A nanobody against the ChsH2 C-terminal OB-fold domain-containing protein

A glycine sat at the heart of this site, in a loop just past the end of a helix. With no side chain in the way, it offered its backbone to a partner, with acidic and hydrophobic residues close by. It belonged to our target, the ChsH2 C-terminal OB-fold domain-containing protein from Pseudomonadota.

The target sequence was: MSQGPEAQFHEYLQEGRFMIQRSKTDGRYVFYPRMVNPHTNEDDLEWVEASGEAIVYATTTTSRRPEQGGNYNVALVDLAEGPRMMARVVDVDPDDVAIGMKLKARIGDINGKPVVLFAPKEGA

The starting nanobody was: QLQLVESGGGLVQAGGSMRLSCAASGTDSYDVMGWHRQAPGKQRELVAKIFLRFTSYDDSVKGRFTISRDNTKNTVYLQMNSLKVEDTAVYYCAARRALTTGYQYWGQGTQVTVSS

Modelled complex:
């Protein structure tokens, strides 16, 4: 590991991989990327592929002028693996994003940068 | 149901150039296209991949090889410049979905031979 964990996460996204960290010691998952496990105080984290499954915990619509792209969603989502992360929910009216909505991750390209986005899960 | 067909391989002198093509056809979706190679007696190794507009390369080929994509033809290219004898291998095209690690679809391979 020749780079910091945030840079490594971003590099994974450029490869189409949504990677999160898991303790080798107790199997707990961690997000945001970090060097030291906050639960064990050990350097015992390994990168693993996230399932991409999540559920909306909290949601809001951010107002933006139409000429700048219009309103968009910002949510807190609970990953199936446990960690909570802030994310944009897409492919749905921002005002229709509801607590408890089931989501599936994908990786998008926003202004030349890879970003994890969540969309309503088909069949939910 | 995704088939990958490589073309463009052959014999080239060291220092020369060659372009490989990989045409994709079928109904299954994919997100990541990559080139792998396998030299005699060696393990297959990733050479280059493309996802959205993002590309990545093995250190041994950076600056010499360029991967690109033509979405209108469902074709991915590998431009190989400044070829070395060490680049001699069978080159395989592979495809996978994002949020997976393993490549699910492979071509038959095309031989690249670099002579000194």
């Amino acid at each position: 590991m020749s780079q910091g964990p945030e840079a490594q996460f971003h590099e994974y996204l450029q490869e189409g991989r949504f990677m999160i960290q898991r303790s080798k010691t107790d199997g707990r998952y961690v997000f945001y990327p970090r060097m030291v496990n906050p639960h064990t105080n050990e350097d015992d984290l390994e990168w693993v592929e996230a399932s991409g499954e999540a559920i909306v915990y909290a949601t809001t619509t951010t107002s933006r002028r139409p000429e700048q792209g219009g309103n968009y969603n910002v949510a807190l989502v609970d990953l199936a693996e446990g960690p909570r992360m802030m994310a944009r929910v897409v492919d749905v009216d921002p005002d229709d994003v509801a607590i408890g909505m089931k989501l599936k991750a994908r990786i998008g390209d926003i202004n030349g940068k890879p970003v994890v986005l969540f969309a309503p899960k088909e069949g939910a | 149901q995704l088939q990958l067909v490589e073309s463009g391989g052959g014999l080239v002198q060291a220092g020369g150039s060659m372009r490989l093509s990989c045409a994709a056809s079928g109904t299954d979706s994919y997100d990541v296209m990559g080139w792998h190679r396998q030299a005699p007696g060696k393990q297959r190794e990733l050479v280059a991949k493309i996802f959205l507009r993002f590309t990545s390369y093995d250190d041994s080929v950076k600056g010499r090889f360029t991967i690109s994509r033509d979405n209108t033809k469902n074709t991915v290219y590998l431009q190989m410049n400044s070829l070395k004898v060490e680049d001699t291998a069978v080159y395989y095209c592979a495809a996978r979905r994002a949020l997976t690690t393993g490549y699910q679809y492979w071509g038959q391979g095309t031989q690249v031979t670099v002579s000194s």

All structures and binding effects here were predicted by a model, so experiments might tell a different story. Numbering ran sequentially along each chain, without an antibody scheme.

At the start, the nanobody's CDR2 loop placed Phe51 against the target's Glu15, Gly16 and Ile107, and Phe54 against target Gln14, Asp109, Gly112, Lys113 and Pro114. In CDR3, Leu99 made a backbone-to-backbone hydrogen bond with target Gly16 and rested on target Phe18, Ala105 and Ile107. Each round made substitutions in the best nanobody so far, the baseline, and was judged against it.

Round one put tryptophan in place of Phe51 and glutamine in place of Leu99, and predicted binding was much weaker. The model could no longer place the nanobody reliably. A larger ring may have crowded the target's Gly16 loop, or glutamine's polar amide may have suited the hydrophobic patch less well than leucine.

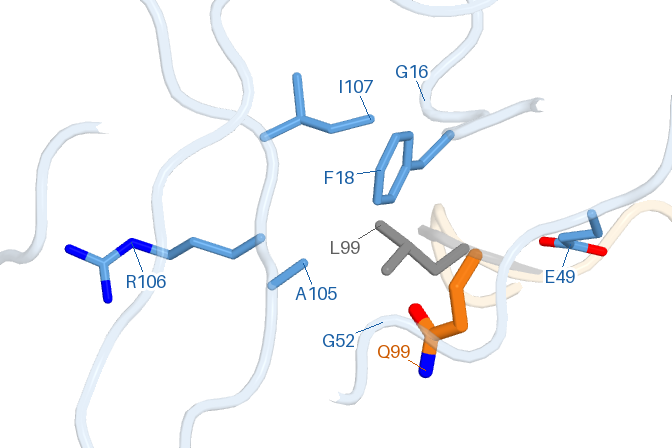
Glutamine (orange) in place of Leu99 (gray), overlaid on the earlier pose, with target residues including Gly16, Phe18 and Ile107 in blue. The close-ups each come from a single predicted structure, whose polar contacts are dashed; only those that persist from model to model count as bonds in the text.

With tyrosine in place of Phe51 and serine in place of Arg96, round two was far less likely to bind, by the model. No dependable complex emerged. Arg96, in CDR3, had hydrogen bonded to the backbone of target Glu15, probably beyond serine's reach, while tyrosine added a hydroxyl that may have lacked a partner.

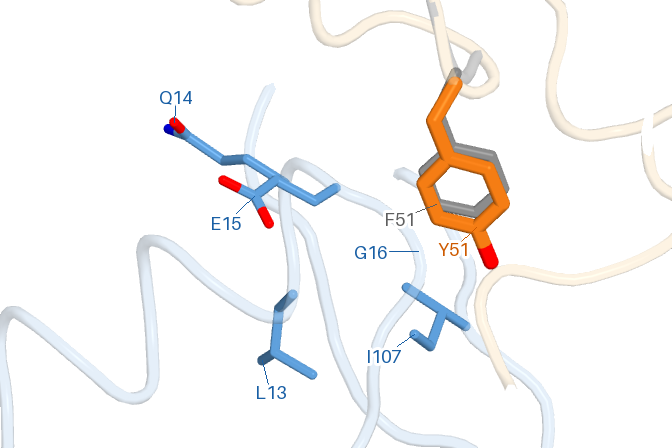
Tyrosine in place of Phe51, overlaid on the earlier pose near target Glu15, Gly16 and Ile107.

Round three tried proline in place of both Phe51 and Phe54, and predicted binding weakened sharply. Both rings had lain against the target, and the variant found no convincing position. Proline offers less surface and restricts the backbone, so it may also have reshaped CDR2.

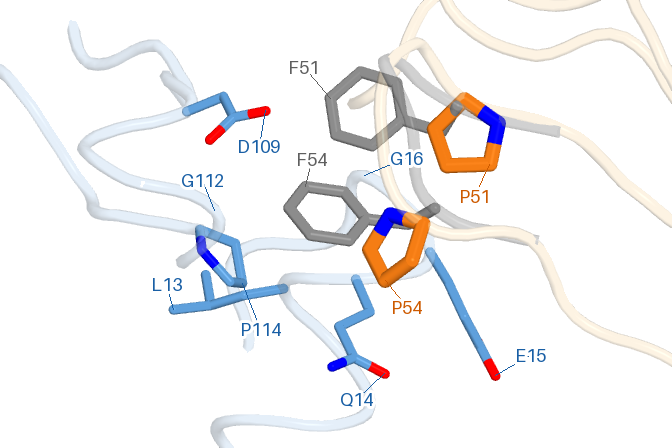
Prolines in place of Phe51 and Phe54, overlaid on the earlier pose near target Glu15, Gly16, Asp109 and Pro114.

In round four, tyrosine in place of Leu99 and isoleucine in place of Thr100 gave much weaker predicted binding. The new contacts were uncertain. Tyrosine may have been too bulky beside target Phe18 and Ala105, or isoleucine may have disturbed the stretch where Thr100's backbone had hydrogen bonded to target Glu49.

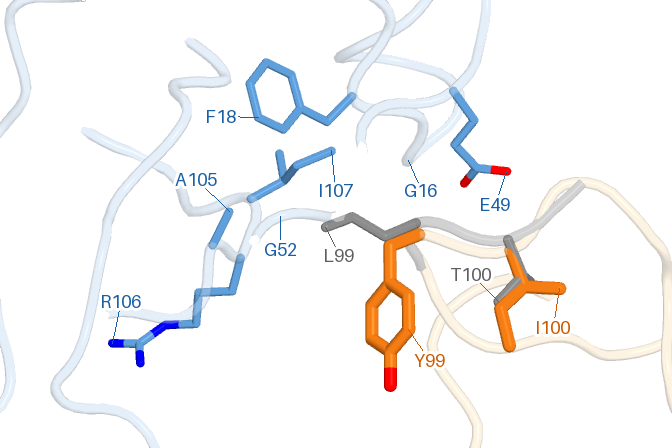
Tyrosine in place of Leu99 and isoleucine in place of Thr100, near target Phe18, Glu49 and Ala105.

Round five combined tyrosine in place of Phe54 with tyrosine in place of Thr100, and the model judged binding far less likely. One substitution added a hydroxyl near target Asp109, and the other put a large ring near target Glu49. With no trustworthy structure, the contacts could not explain the loss.

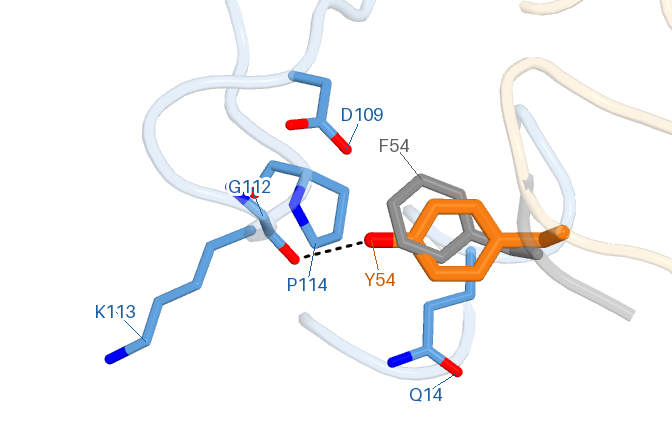
Tyrosine in place of Phe54, near target Gln14, Asp109 and Pro114.

Isoleucine in place of Leu52 and threonine in place of Phe54 made predicted binding much weaker in round six. The docking became uncertain. Leu52 had leaned on target Gly108, where branching closer to the backbone might have fitted poorly, and threonine was probably too small to cover the same surface as phenylalanine.

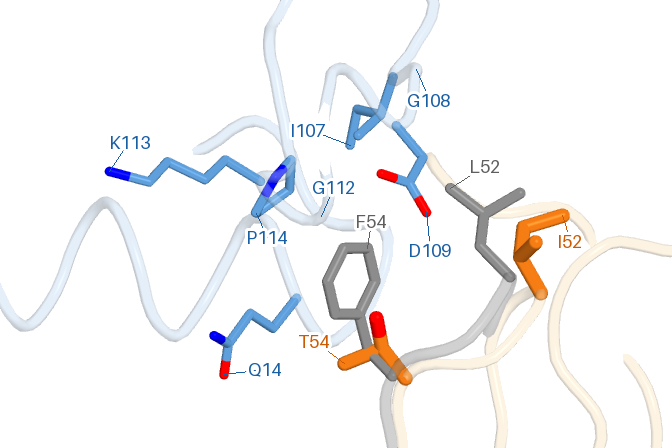
Isoleucine in place of Leu52 and threonine in place of Phe54, overlaid on the earlier pose near target Gly108, Asp109 and Pro114.

Round seven brought serine in place of Phe51 and tyrosine in place of Arg53, leaving the nanobody far less likely to bind, by the model. It gave up both the ring against target Ile107 and the charge behind a salt bridge to target Asp109. Either loss could have explained why no clear binding mode remained.

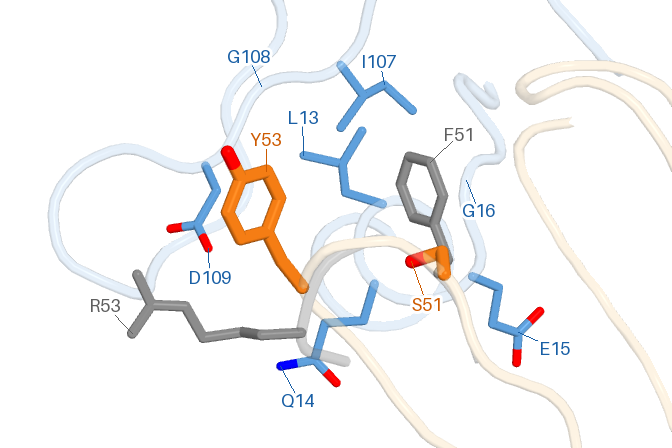
Serine in place of Phe51 and tyrosine in place of Arg53, overlaid on the earlier pose near target Gly16, Ile107 and Asp109.

Round eight put arginine in place of Lys49 and glutamate in place of Thr100, and predicted binding was stronger. In CDR2, Lys49 had formed a salt bridge with target Glu15. Arginine still lay against that residue, but traded the bridge for a hydrogen bond to the backbone of target Gln14, perhaps helped by its longer reach. Glu100 lost threonine's backbone hydrogen bond to target Glu49 and only grazed it, which offered no obvious reason for a gain. Neither substitution could be credited alone, and both entered the baseline.

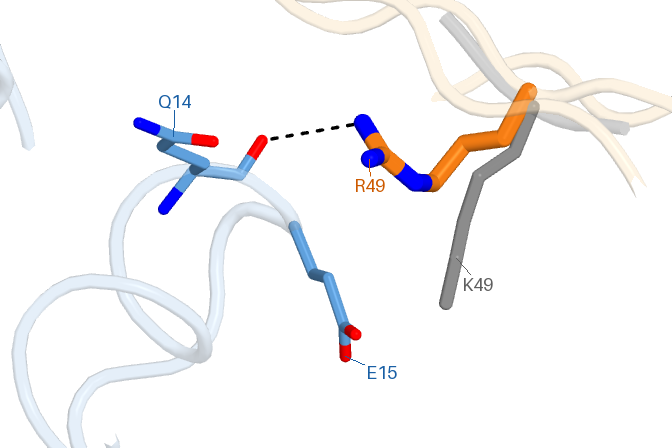
Arginine in place of Lys49, beside target Gln14 and Glu15.

In round nine, lysine in place of both Arg49 and Glu100 made predicted binding much weaker. The nanobody had no reliable placement. It had lost the arginine that reached target Gln14, and although a positive charge near target Glu49 might have looked attractive, it did not rescue this pair.

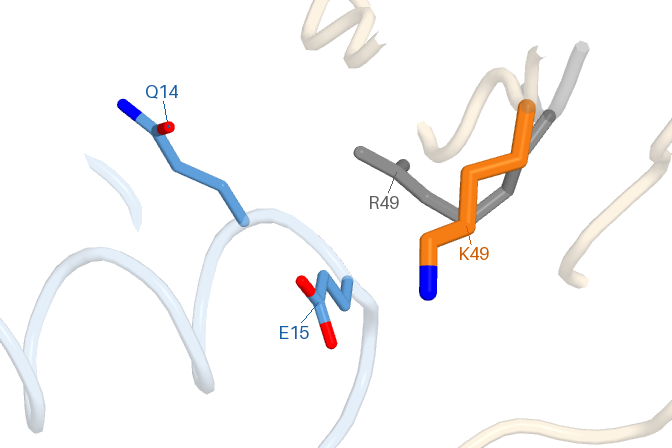
Lysine in place of Arg49, beside target Gln14 and Glu15.

Round ten tested threonine in place of Phe54 alone, and binding was far less likely, by the model. Here a single substitution was enough to leave the complex unresolved. The ring had spanned from target Gln14 to the stretch between Asp109 and Pro114, and a short polar side chain presumably could not bridge those segments.

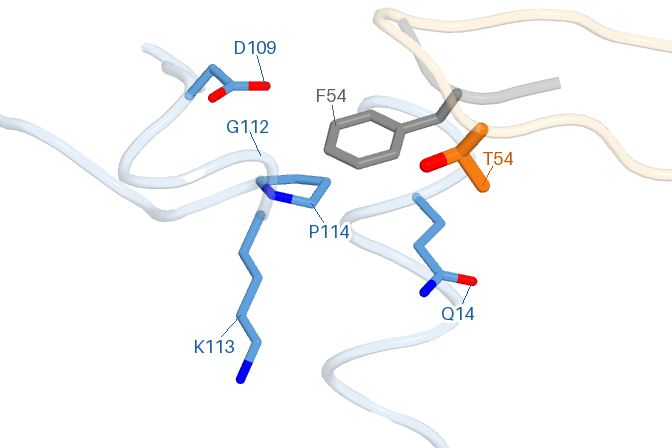
Threonine in place of Phe54, among target Gln14, Asp109, Gly112, Lys113 and Pro114.

Asparagine in place of Phe51 and tyrosine in place of Thr101 gave much weaker predicted binding in round eleven. No credible arrangement appeared. Asparagine probably replaced the ring's hydrophobic contact poorly, and tyrosine's hydroxyl, much farther from the backbone, may have missed the hydrogen bond that Thr101 had made from CDR3 to target Glu49.

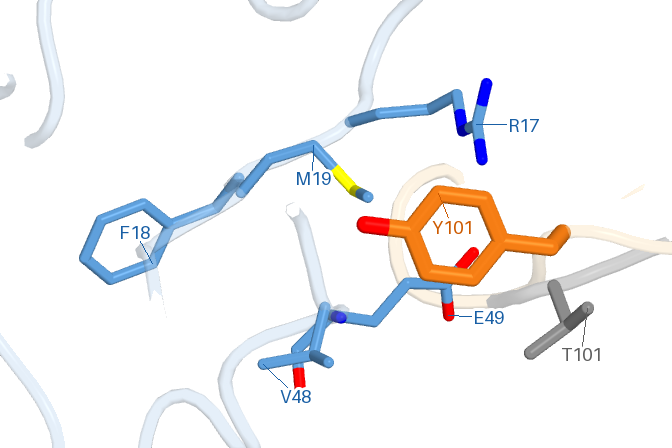
Tyrosine in place of Thr101, overlaid on the earlier pose near target Arg17, Phe18 and Glu49.

Round twelve paired tyrosine in place of Phe51 with asparagine in place of Leu99, and the model found binding much less likely. Both original side chains had touched target Ile107. The new geometry was uncertain, but burying polar groups against that hydrophobic residue would plausibly have been costly.

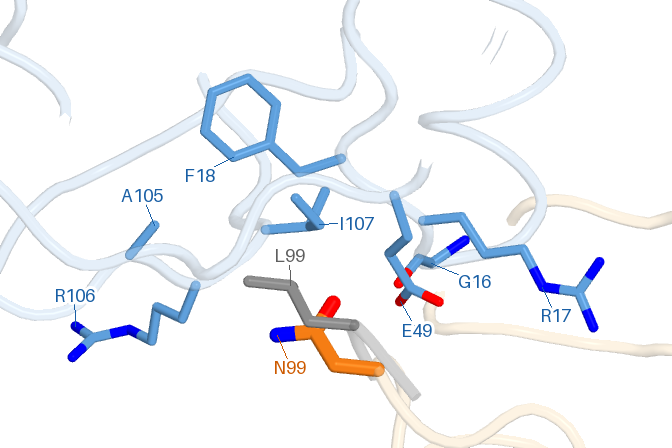
Asparagine in place of Leu99, near target Gly16, Phe18, Ala105 and Ile107.

With lysine in place of Arg49 and tyrosine in place of Glu100, round thirteen showed far weaker predicted binding. The model settled on no firm orientation. Glu100 had hardly met the target, so the cause may have been tyrosine's bulk, the lost negative charge, or the loss of arginine's bond to target Gln14.

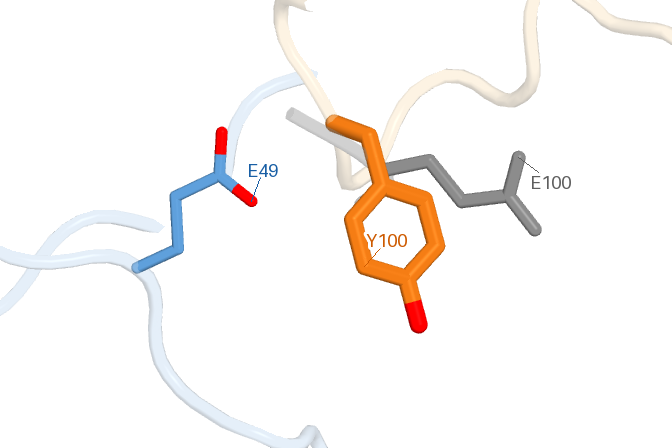
Tyrosine in place of Glu100, overlaid on the earlier pose near target Glu49.

Round fourteen put aspartate in place of Ser29 and lysine in place of Arg49, and predicted binding was again much weaker. Ser29, in CDR1, had made no lasting contact, and the variant could not be placed with confidence. Every return to Lys49 had now fared badly, which cast suspicion on it, though another substitution always came along.

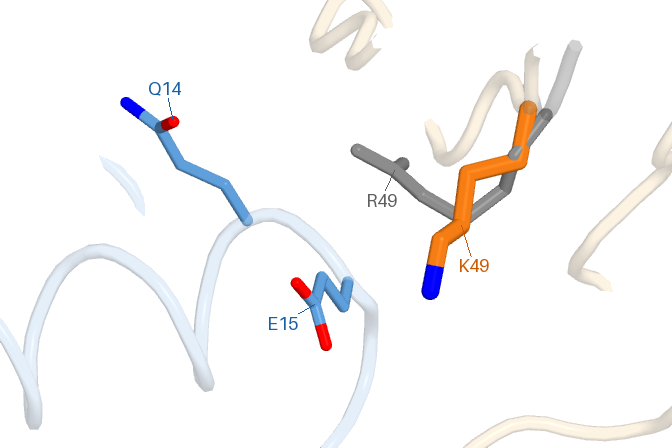
Lysine in place of Arg49, with target Gln14 and Glu15.

In round fifteen, threonine in place of Leu99 and histidine in place of Glu100 left binding far less likely, by the model. No well-defined interface formed. Threonine, shorter and more polar than leucine, probably covered target Phe18, Ala105 and Ile107 poorly, though histidine's share could not be separated.

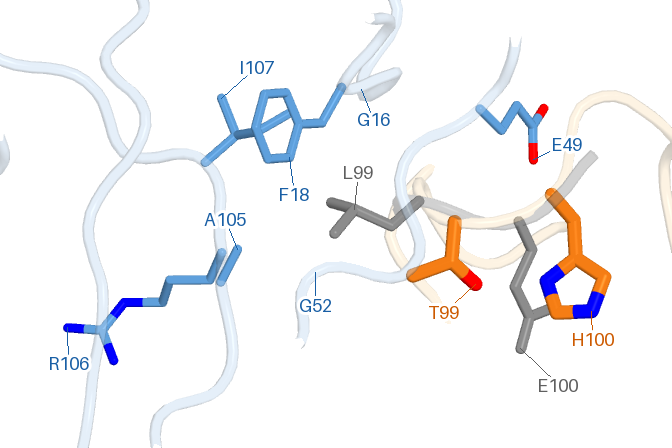
Threonine in place of Leu99 and histidine in place of Glu100, overlaid on the earlier pose near target Phe18, Glu49 and Ile107.

Round sixteen tested asparagine in place of Arg53 alone, and predicted binding grew stronger. Arginine had lain against target Asp109 and Gly112, with a salt bridge to the aspartate. Asparagine simply hydrogen bonded to Asp109. A long, charged side chain pays to shed water and hold still, so the compact amide may have been the better bargain. Asn53 joined the baseline.

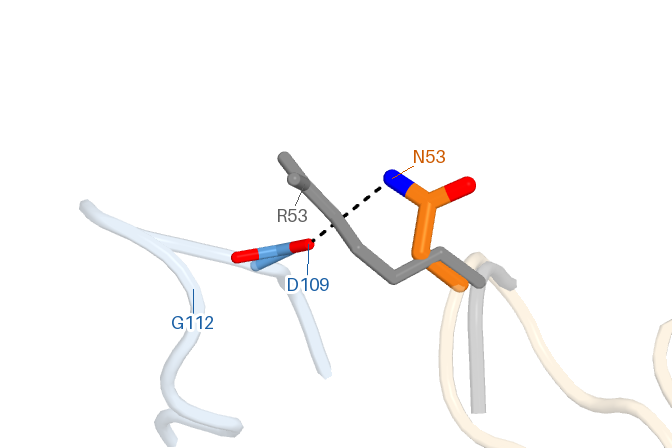
Asparagine in place of Arg53, beside target Asp109 and Gly112.

Alanine in place of Arg49 and glutamine in place of Ala98 made the nanobody more likely to bind, by the model, in round seventeen. Ala49 gave up the contacts with target Gln14 and Glu15. In CDR3, however, where Ala98 had touched only target Gly16, glutamine also reached target Arg106 and Ile107 and hydrogen bonded to the Ile107 backbone. That hold on the strand plausibly outweighed the loss, although neither substitution was tested alone. Both were carried forward.

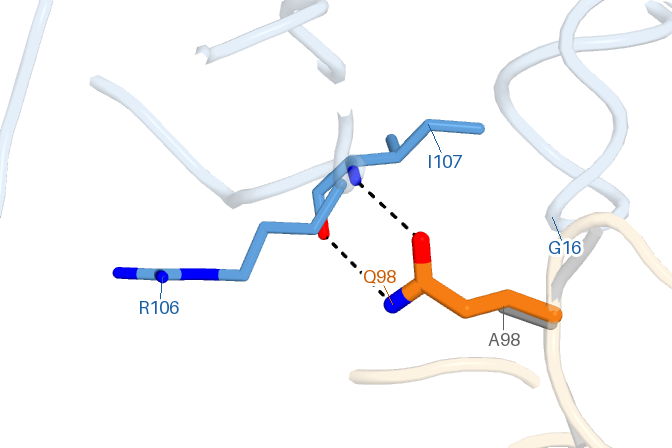
Glutamine in place of Ala98, beside target Gly16, Arg106 and Ile107.

Round eighteen put arginine in place of Asn53 and alanine in place of Gln98, and predicted binding became much weaker. Asn53 had by then only brushed target Asp109, and arginine restored the salt bridge. Alanine kept its contact with target Gly16 but lost Arg106 and Ile107, including the backbone hydrogen bond. This fitted a useful role for Gln98, though round sixteen suggested that arginine also bore some blame.

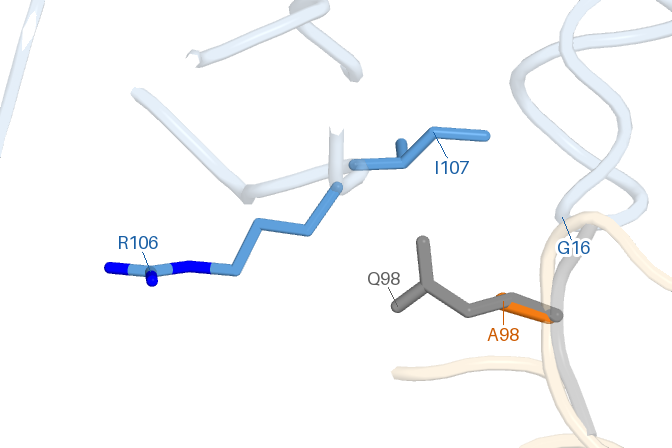
Alanine in place of Gln98, beside target Gly16, Arg106 and Ile107.

In round nineteen, tyrosine in place of Phe54 and histidine in place of Ser56 left predicted binding essentially unchanged. Tyrosine kept the ring against target Gln14 and Pro114, lost the contact with Lys113, and hydrogen bonded to Asp109 and the Gly112 backbone, perhaps an even trade. Nanobody position 56 only skimmed target Glu15 either way. This tolerance hinted that Tyr100 had been the trouble in round five, albeit in a different background. The baseline stood.

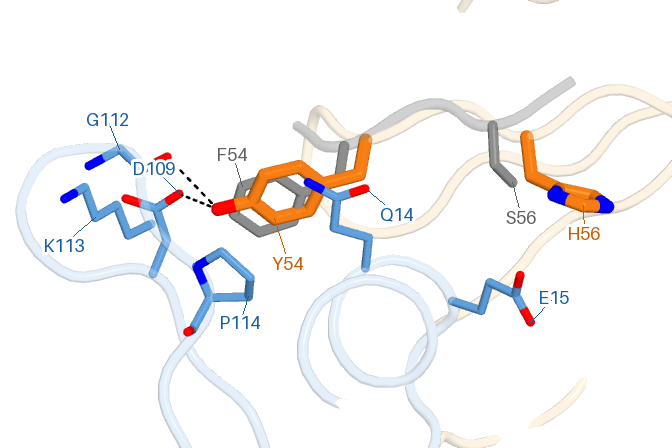
Tyrosine in place of Phe54 and histidine in place of Ser56, near target Gln14, Glu15, Asp109 and Gly112.

The best design was therefore the one from round seventeen, carrying Ala49, Asn53, Gln98 and Glu100. Its predicted binding was much stronger than that of the starting nanobody, with moderate confidence in the modelled interface.

Its sequence was: QLQLVESGGGLVQAGGSMRLSCAASGTDSYDVMGWHRQAPGKQRELVAAIFLNFTSYDDSVKGRFTISRDNTKNTVYLQMNSLKVEDTAVYYCAARRQLETGYQYWGQGTQVTVSS

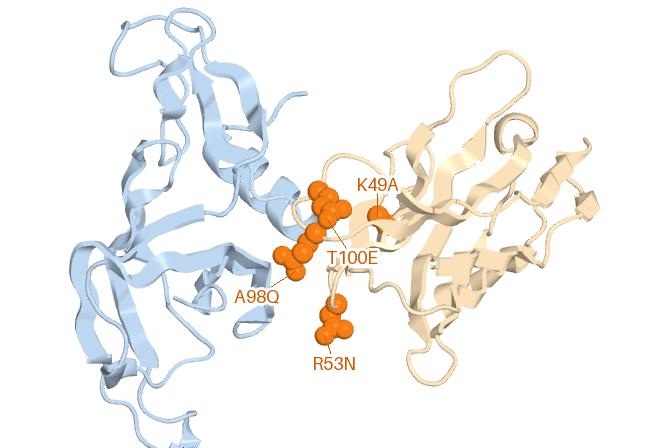
The whole final complex, with the target pale blue, the nanobody pale orange and the side chains that differ from the start as orange spheres.

So what did this target want? The predictions favored hydrophobic side chains around its Gly16 and Ile107, supplied by the nanobody's Phe51 and Leu99, with Leu52 alongside on target Gly108 and Asp109. Larger or more polar replacements at 51 and 99 fared badly, as did prolines in CDR2, though always in paired substitutions. The clearest case was for an aromatic ring at nanobody position 54, where tyrosine appeared tolerable and threonine alone was very costly.

Around that core, the predictions favored hydrogen bonds from CDR3: Arg96, Gln98 and Leu99 to the target backbone at Glu15, Ile107 and Gly16 respectively, and Thr101 to target Glu49. Glutamate was retained at nanobody position 100, for reasons the contacts did not reveal, and position 49 could be small when Gln98 was present. The habit to avoid was answering every acidic target residue with a positive charge. The model preferred asparagine to arginine at position 53, and the best design kept neither of the starting salt bridges.